Minibinder variants against the DRBM domain of Pseudomonas putida ribonuclease 3

A proline in a loop between two strands was the landmark of this site on the double-stranded RNA-binding (DRBM) domain of Pseudomonas putida ribonuclease 3. The binder was a helical protein of 86 residues. All structures and outcomes here were computed by a predictive model, and none was measured in an experiment.

Target sequence: DPKTRLQEFLQSRSCELPRYEVVDIQGEPHCRTFFVECEVVLLNNKSRGQGVSRRIAEQVAAASALIALGV

Starting binder: SLSGVVERAKELMREAVAADTLKEKARRALGVLKFLQAKAGESPKMKAVMDEFRDNIKEAGAGAETDPEKAQELVDYAKVAIRKLQ

Structure prediction before any mutation:
Amino acid sequence: DPKTRLQEFLQSRSCELPRYEVVDIQGEPHCRTFFVECEVVLLNNKSRGQGVSRRIAEQVAAASALIALGV
Amino acid sequence: SLSGVVERAKELMREAVAADTLKEKARRALGVLKFLQAKAGESPKMKAVMDEFRDNIKEAGAGAETDPEKAQELVDYAKVAIRKLQ
Repeated sequence: DPKTRLQEFLQSRSCELPRYEVVDIQGEPHCRTFFVECEVVLLNNKSRGQGVSRRIAEQVAAASALIALGV
Repeated sequence: SLSGVVERAKELMREAVAADTLKEKARRALGVLKFLQAKAGESPKMKAVMDEFRDNIKEAGAGAETDPEKAQELVDYAKVAIRKLQ
């Protein structure tokens, strides 16, 4: 689970936990896309993810953050 | 004005996120959305944003009292609406 891996990595570095924010939602009630940004203190830019639910979008954003961190 | 409405919505949203429970946050977030819907005629940008979200807000509002996911969606839509308008 990318969110768990990111949290464990940041905790191992004594850093604040990641912050997630939904920045856009598009589509109709039965076919939505959530756009999420993940802010990590160790990165200059926020990581992004999207998905059919908030949870999926956050997982994708966390995975992107792990890639940016080289983890 | 658009900026004045956005500033008022931000104030109301700060009160919403300060609530102790998700249920109360959702009730307050719905209030923010209703305020924005009532003001939508003040600009084409505001009308476009609120029209885009209309059906989603209605669906989430219908379930928010009993479904935490719907409650969270109201909070999300209020935040996103303000973000798109500023």

At the start, the binder's helix 3 lay against that proline, Pro29. Helix 4 ran along the target strand from Glu21 to Ile25 and reached the target's Arg32 and Arg54. Each round made replacements in the incumbent, the best binder up to that point.

1. Isoleucine in place of Asn56, on helix 3, made the design less likely to bind, by the model. The asparagine had rested on the target's Pro29 and hydrogen-bonded to the backbone of Gly27. An isoleucine side chain cannot form that bond, a plausible cost, although the variant could not be placed reliably on the target.

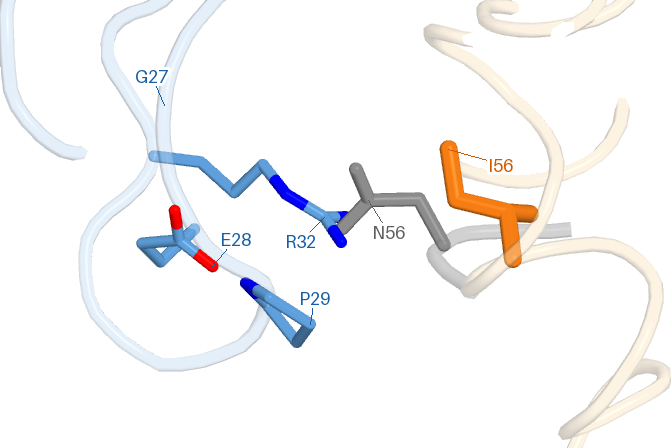
Isoleucine (orange) in place of Asn56 (gray), with target Gly27, Glu28, Pro29 and Arg32 in blue. Throughout, dashed lines are the polar contacts of just the one model drawn; the discussion ignores those that don't recur across predictions.

2. With lysine in place of Glu73 and methionine in place of Val80, both on helix 4, the model judged binding less likely. Glu73 had formed a salt bridge with target Arg32, and Val80 had sat against target Val22, Val23 and Asp24. No dependable arrangement emerged, so charge repulsion and crowding of the strand both remained possible causes.

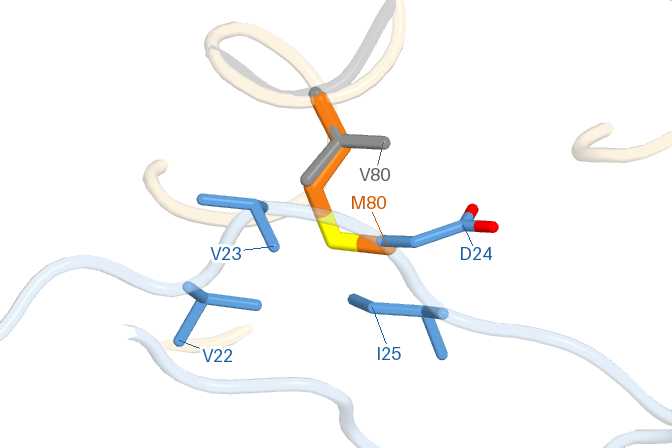
Methionine in place of Val80, overlaid on the earlier design's pose beside target Val22 to Ile25.

3. Arginine in place of Lys84, near the end of helix 4, raised the predicted likelihood of binding and gave a new incumbent. Both side chains formed a salt bridge with target Asp24, while the binder's Val80 lost its contact with target Val22. Arginine's broad, flat guanidinium group may have paired better with the carboxylate than lysine's amine did.

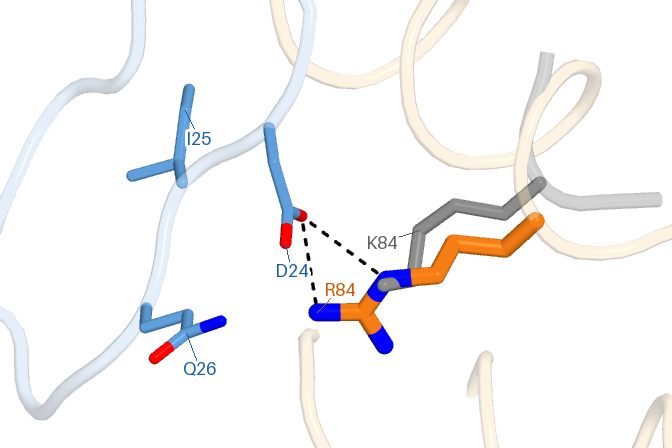
Arginine in place of Lys84, with target Asp24, Ile25 and Gln26.

4. Lysine in place of Glu59, on helix 3, made binding more likely in the model and was carried forward. In the incumbent, the glutamate had only grazed target Pro29 and Arg32, and the lysine found no lasting partner. The contacts did not explain the gain.

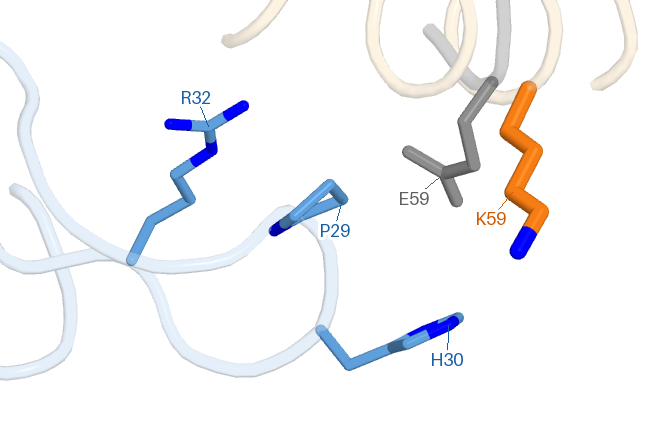
Lysine in place of Glu59, with target Pro29, His30 and Arg32.

5. Valine in place of Asn56, together with asparagine in place of Lys79 on helix 4, left the design far less likely to bind, by the model. Asn56 had packed against target Pro29 and hydrogen-bonded to its backbone and to Arg32, whereas valine merely brushed Arg32. Position 79 gave up only a faint contact with target Glu21. The binder's Phe53 and Glu69 also lost their respective target partners, Arg32 and Arg55. Removing the amide at 56 was a plausible cause, but neither replacement was tested alone.

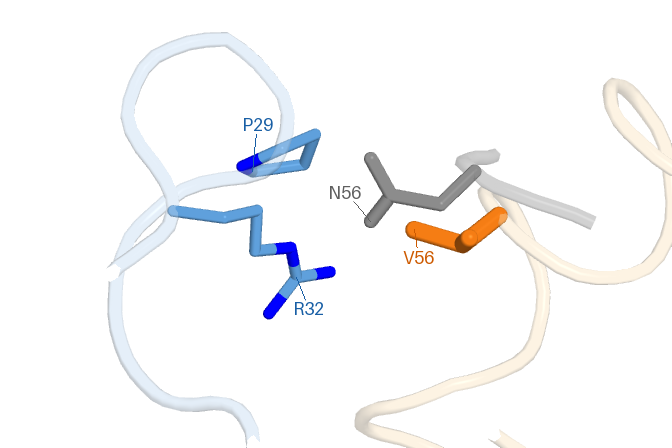
Valine in place of Asn56, with target Pro29 and Arg32.

6. Histidine in place of Lys59 and phenylalanine in place of Asp76 sharply lowered the modelled likelihood of binding. Lys59 had held no stable contact, but Asp76, on helix 4, had touched target Val22 and formed a salt bridge with Arg54. An aromatic ring cannot supply that charge, which may have mattered, though the variant's position on the target was uncertain.

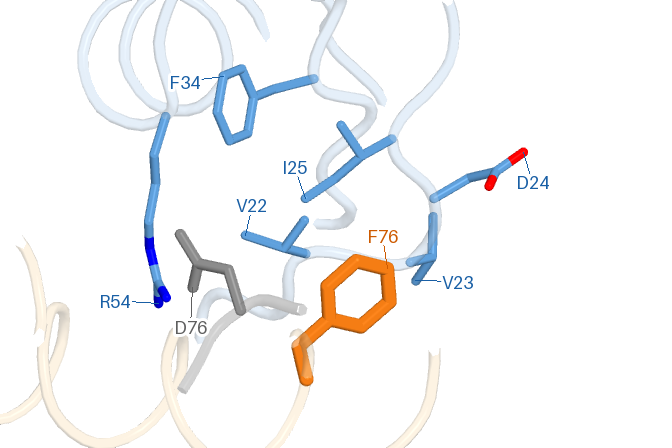
Phenylalanine in place of Asp76, with target residues including Val22, Phe34 and Arg54.

7. A variant with isoleucine in place of Tyr77, on helix 4, was predicted to be far less likely to bind. Tyrosine had packed against target Ile25, which the new side chain hardly reached. Isoleucine branches close to the backbone, and its shape probably suited this hydrophobic contact poorly.

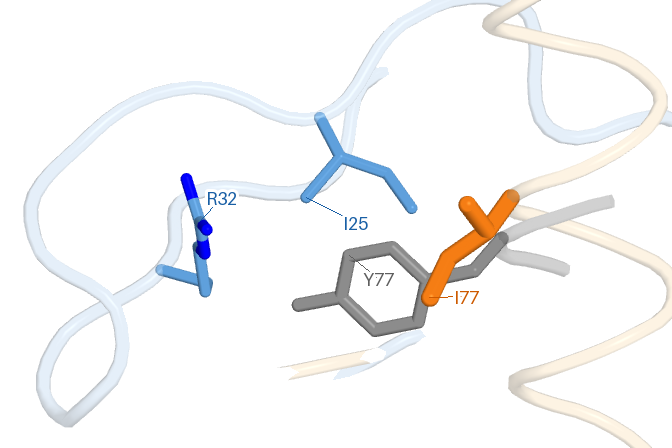
Isoleucine in place of Tyr77, with target Ile25 and Arg32.

8. Asparagine in place of Arg84 made binding less likely, according to the model. Arginine had paired with target Asp24 and hydrogen-bonded to the backbone of Ile25. The short, neutral asparagine kept only a glancing contact with Asp24, suggesting that the position needed reach and positive charge.

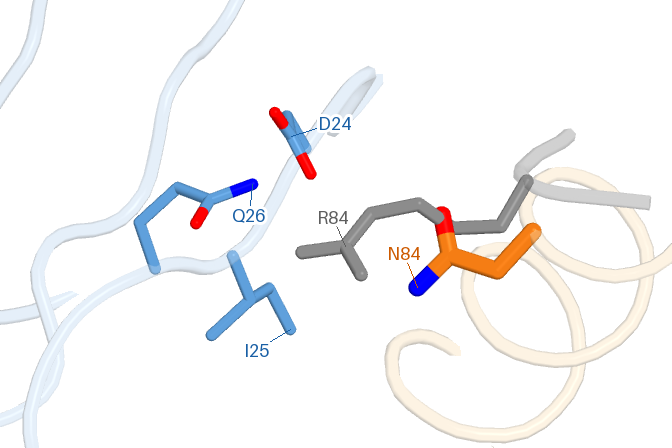
Asparagine in place of Arg84, with target Asp24, Ile25 and Gln26.

9. Aspartate in place of Glu73 and leucine in place of Tyr77 produced a design more likely to bind, by the model, and it became the incumbent. Glu73 had by then lost steady contact, whereas the shorter aspartate formed salt bridges with target Arg32 and Arg54. Leucine, which branches farther out than isoleucine, preserved the packing on target Ile25. Helix 3 changed partners too: its Glu52 and Phe53 left target Arg32, its Asn56 regained the bond to target Gly27, and its Asp55 settled on target Pro29, near the like-charged Glu28. The new salt bridges may have helped, but the gain belonged to the pair of replacements.

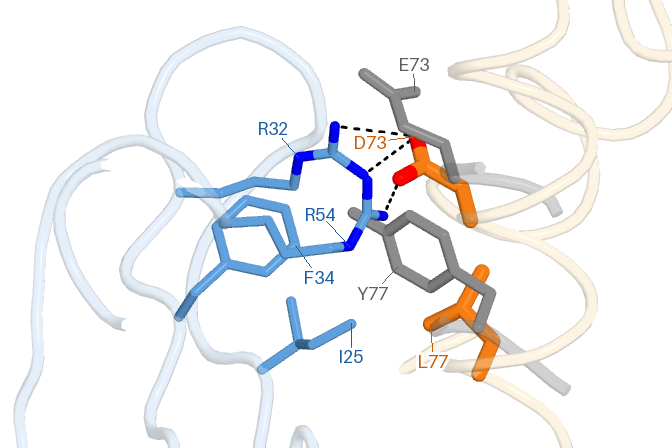
Aspartate in place of Glu73 and leucine in place of Tyr77, with target Ile25, Arg32, Phe34 and Arg54.

10. With leucine in place of Asn56 and arginine in place of Lys59, predicted binding became far less likely. Position 59 lay against target Pro29 either way. Leucine touched target Pro29 and Arg32 but gave up the hydrogen bond to the Gly27 backbone. As in rounds 1 and 5, a hydrophobic side chain seemed a poor substitute for the amide, though the arginine could have contributed.

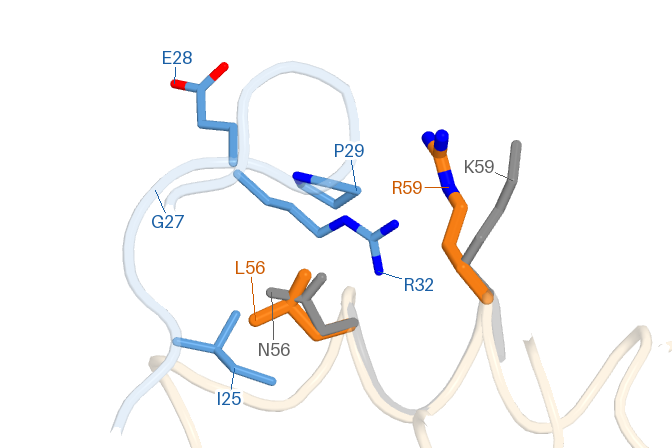
Leucine in place of Asn56 and arginine in place of Lys59, with target Ile25, Gly27, Glu28, Pro29 and Arg32.

11. Methionine in place of Ala60, on helix 3, reduced the computed likelihood of binding. Alanine had made no regular contact. Methionine reached target Arg32, and the binder's Asp73 gained packing against target Phe34. These added contacts left the decline unexplained.

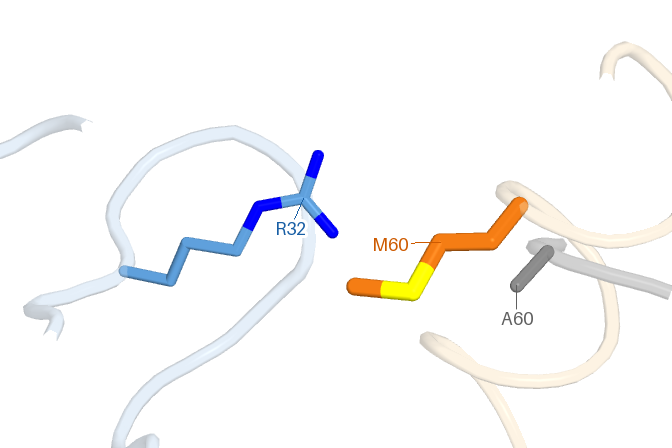
Methionine in place of Ala60, with target Arg32.

12. Leucine in place of Met46, aspartate in place of Glu65 and asparagine in place of Asp73 made the design far less likely to bind in the model. Met46 on helix 3 and Glu65 in a loop had not engaged the target consistently, while Asp73 had bridged target Arg32 and Arg54. Neutralizing that acid was the simplest explanation, but it was not isolated, and the predicted complex was too uncertain to check.

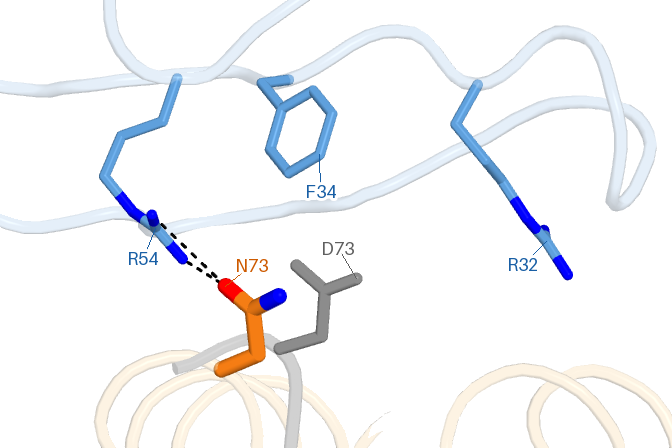
Asparagine in place of Asp73, with target Arg32, Phe34 and Arg54.

13. Glycine in place of Asp55, glutamate in place of Lys59 and methionine in place of Ala60 made binding more likely, by the model, and all three were kept. Glycine only skimmed target Glu28 and Pro29, removing a negative charge from beside Glu28. Glu59 stayed against target Pro29 and formed a salt bridge with Arg32, on which Met60 packed. The binder's Asp73 lost Arg32 and gained target Phe34, while its Lys70 came near the like-charged Arg32. Because Glu59 and Met60 had each been the poorer choice in rounds 4 and 11, the gain may have come from relieved repulsion at 55 or from the combination.

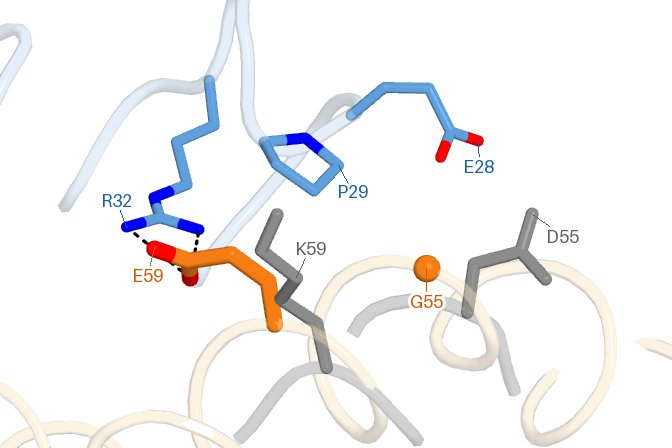
Glycine in place of Asp55 and glutamate in place of Lys59, with target Glu28, Pro29 and Arg32.

14. Isoleucine in place of Arg83, on helix 4, gave a design the model found far less likely to bind. Arginine had lain against target Val23, and isoleucine scarcely met it. The long aliphatic stem of arginine probably provided reach that the shorter, branched side chain lacked.

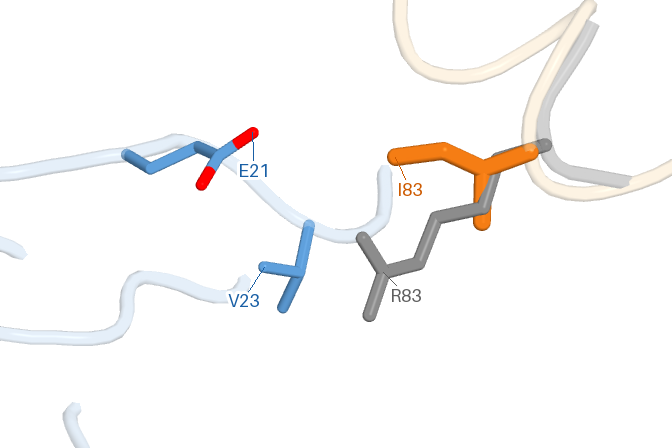
Isoleucine in place of Arg83, with target Glu21 and Val23.

15. Tyrosine in place of Gly55, phenylalanine in place of Arg83 and methionine in place of Arg84 greatly reduced the predicted likelihood of binding. Gly55 had lightly touched the target loop, Arg83 had covered target Val23, and Arg84 had held target Asp24 and the Ile25 backbone. The model could not settle on a placement. Losing the arginines fitted rounds 8 and 14, and bulk beside the loop may have added to the cost.

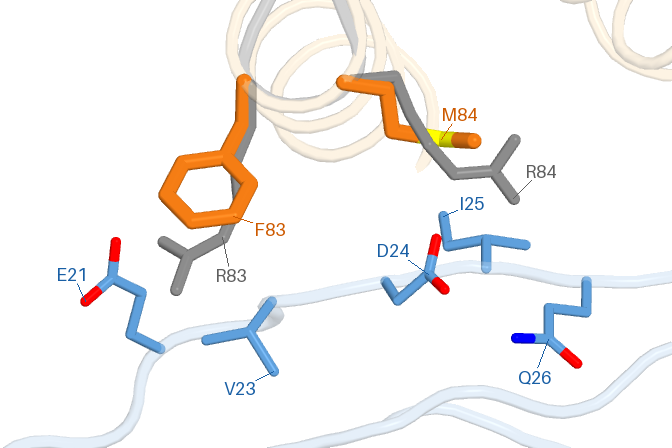
Phenylalanine in place of Arg83 and methionine in place of Arg84, overlaid on the earlier design's pose beside target Glu21 and Val23 to Gln26.

16. With glutamate in place of Met60, binding was far less likely, by the model. Packing on target Arg32 gave way to a salt bridge. The binder's Asn56 and Asp73 also gained contacts with Arg32, and its Val80 with target Ile25, while its Glu59 and Lys70 parted from Arg32. The contacts did not clearly explain so large a drop, though gathering acids around one arginine may have been costly.

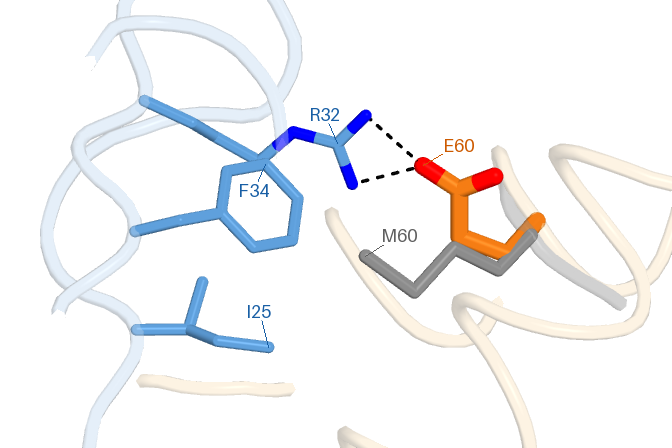
Glutamate in place of Met60, with target Ile25, Arg32 and Phe34.

17. Tryptophan in place of Val80 left the design far less likely to bind, as modelled. Valine had fitted against target Val22 and Asp24, and the variant had no trustworthy placement. Together with round 2, this suggested little room for a large side chain between helix 4 and the target strand.

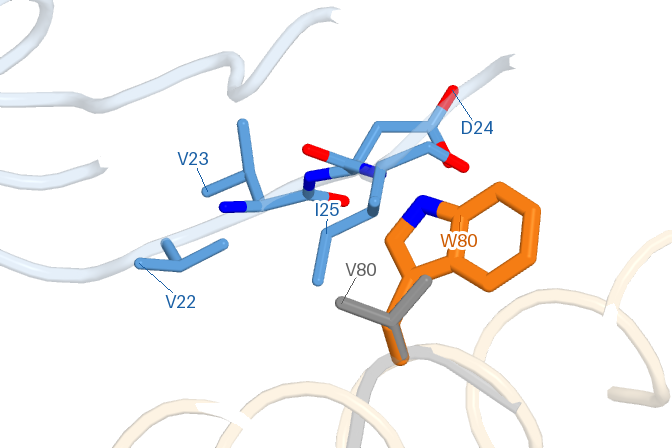
Tryptophan in place of Val80, overlaid on the earlier design's pose beside target Val22 to Ile25.

The best design overall came from round 13 and was, by the model, far more likely to bind than the start, with a confidently predicted interface. It differed from the start in Gly55, Met60, Asp73, Leu77 and Arg84, position 59 having returned to glutamate.

Final binder: SLSGVVERAKELMREAVAADTLKEKARRALGVLKFLQAKAGESPKMKAVMDEFRGNIKEMGAGAETDPEKAQDLVDLAKVAIRRLQ

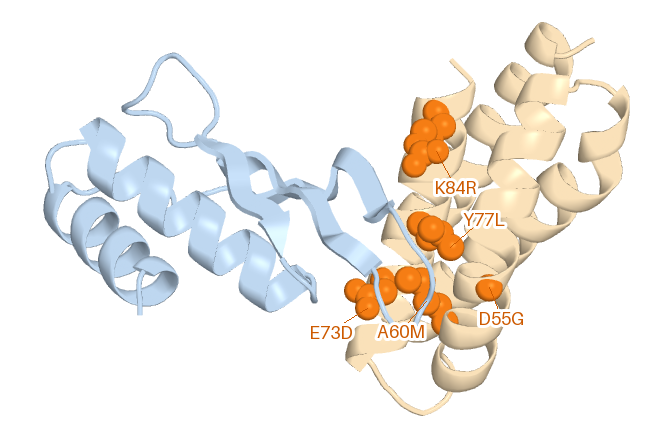
The whole final complex, with the target pale blue, the binder pale orange and side chains that differ from the start as orange spheres.

On the binder's helix 4, the predictions favored a run of acidic, hydrophobic and then basic side chains. Glu69, Asp73 and Asp76 paired with target Arg54, and Glu69 also with Arg55. Position 77 needed a side chain able to pack on target Ile25, as leucine and tyrosine did, and a compact valine suited position 80. Arginines were preferred at 83, lying on target Val23, and at 84, holding target Asp24 and the Ile25 backbone.

On helix 3, the predictions favored asparagine at 56 for its hydrogen bonds to the target's loop backbone and Arg32. Gly55, Glu59 and Met60 were favored as a set around target Pro29 and Arg32. The model disfavored designs with hydrophobic residues at 56, glutamate at 60, no acid at 73 or 76, isoleucine at 77, bulk at 80, or uncharged residues at 83 and 84, although several of these were seen only alongside other replacements.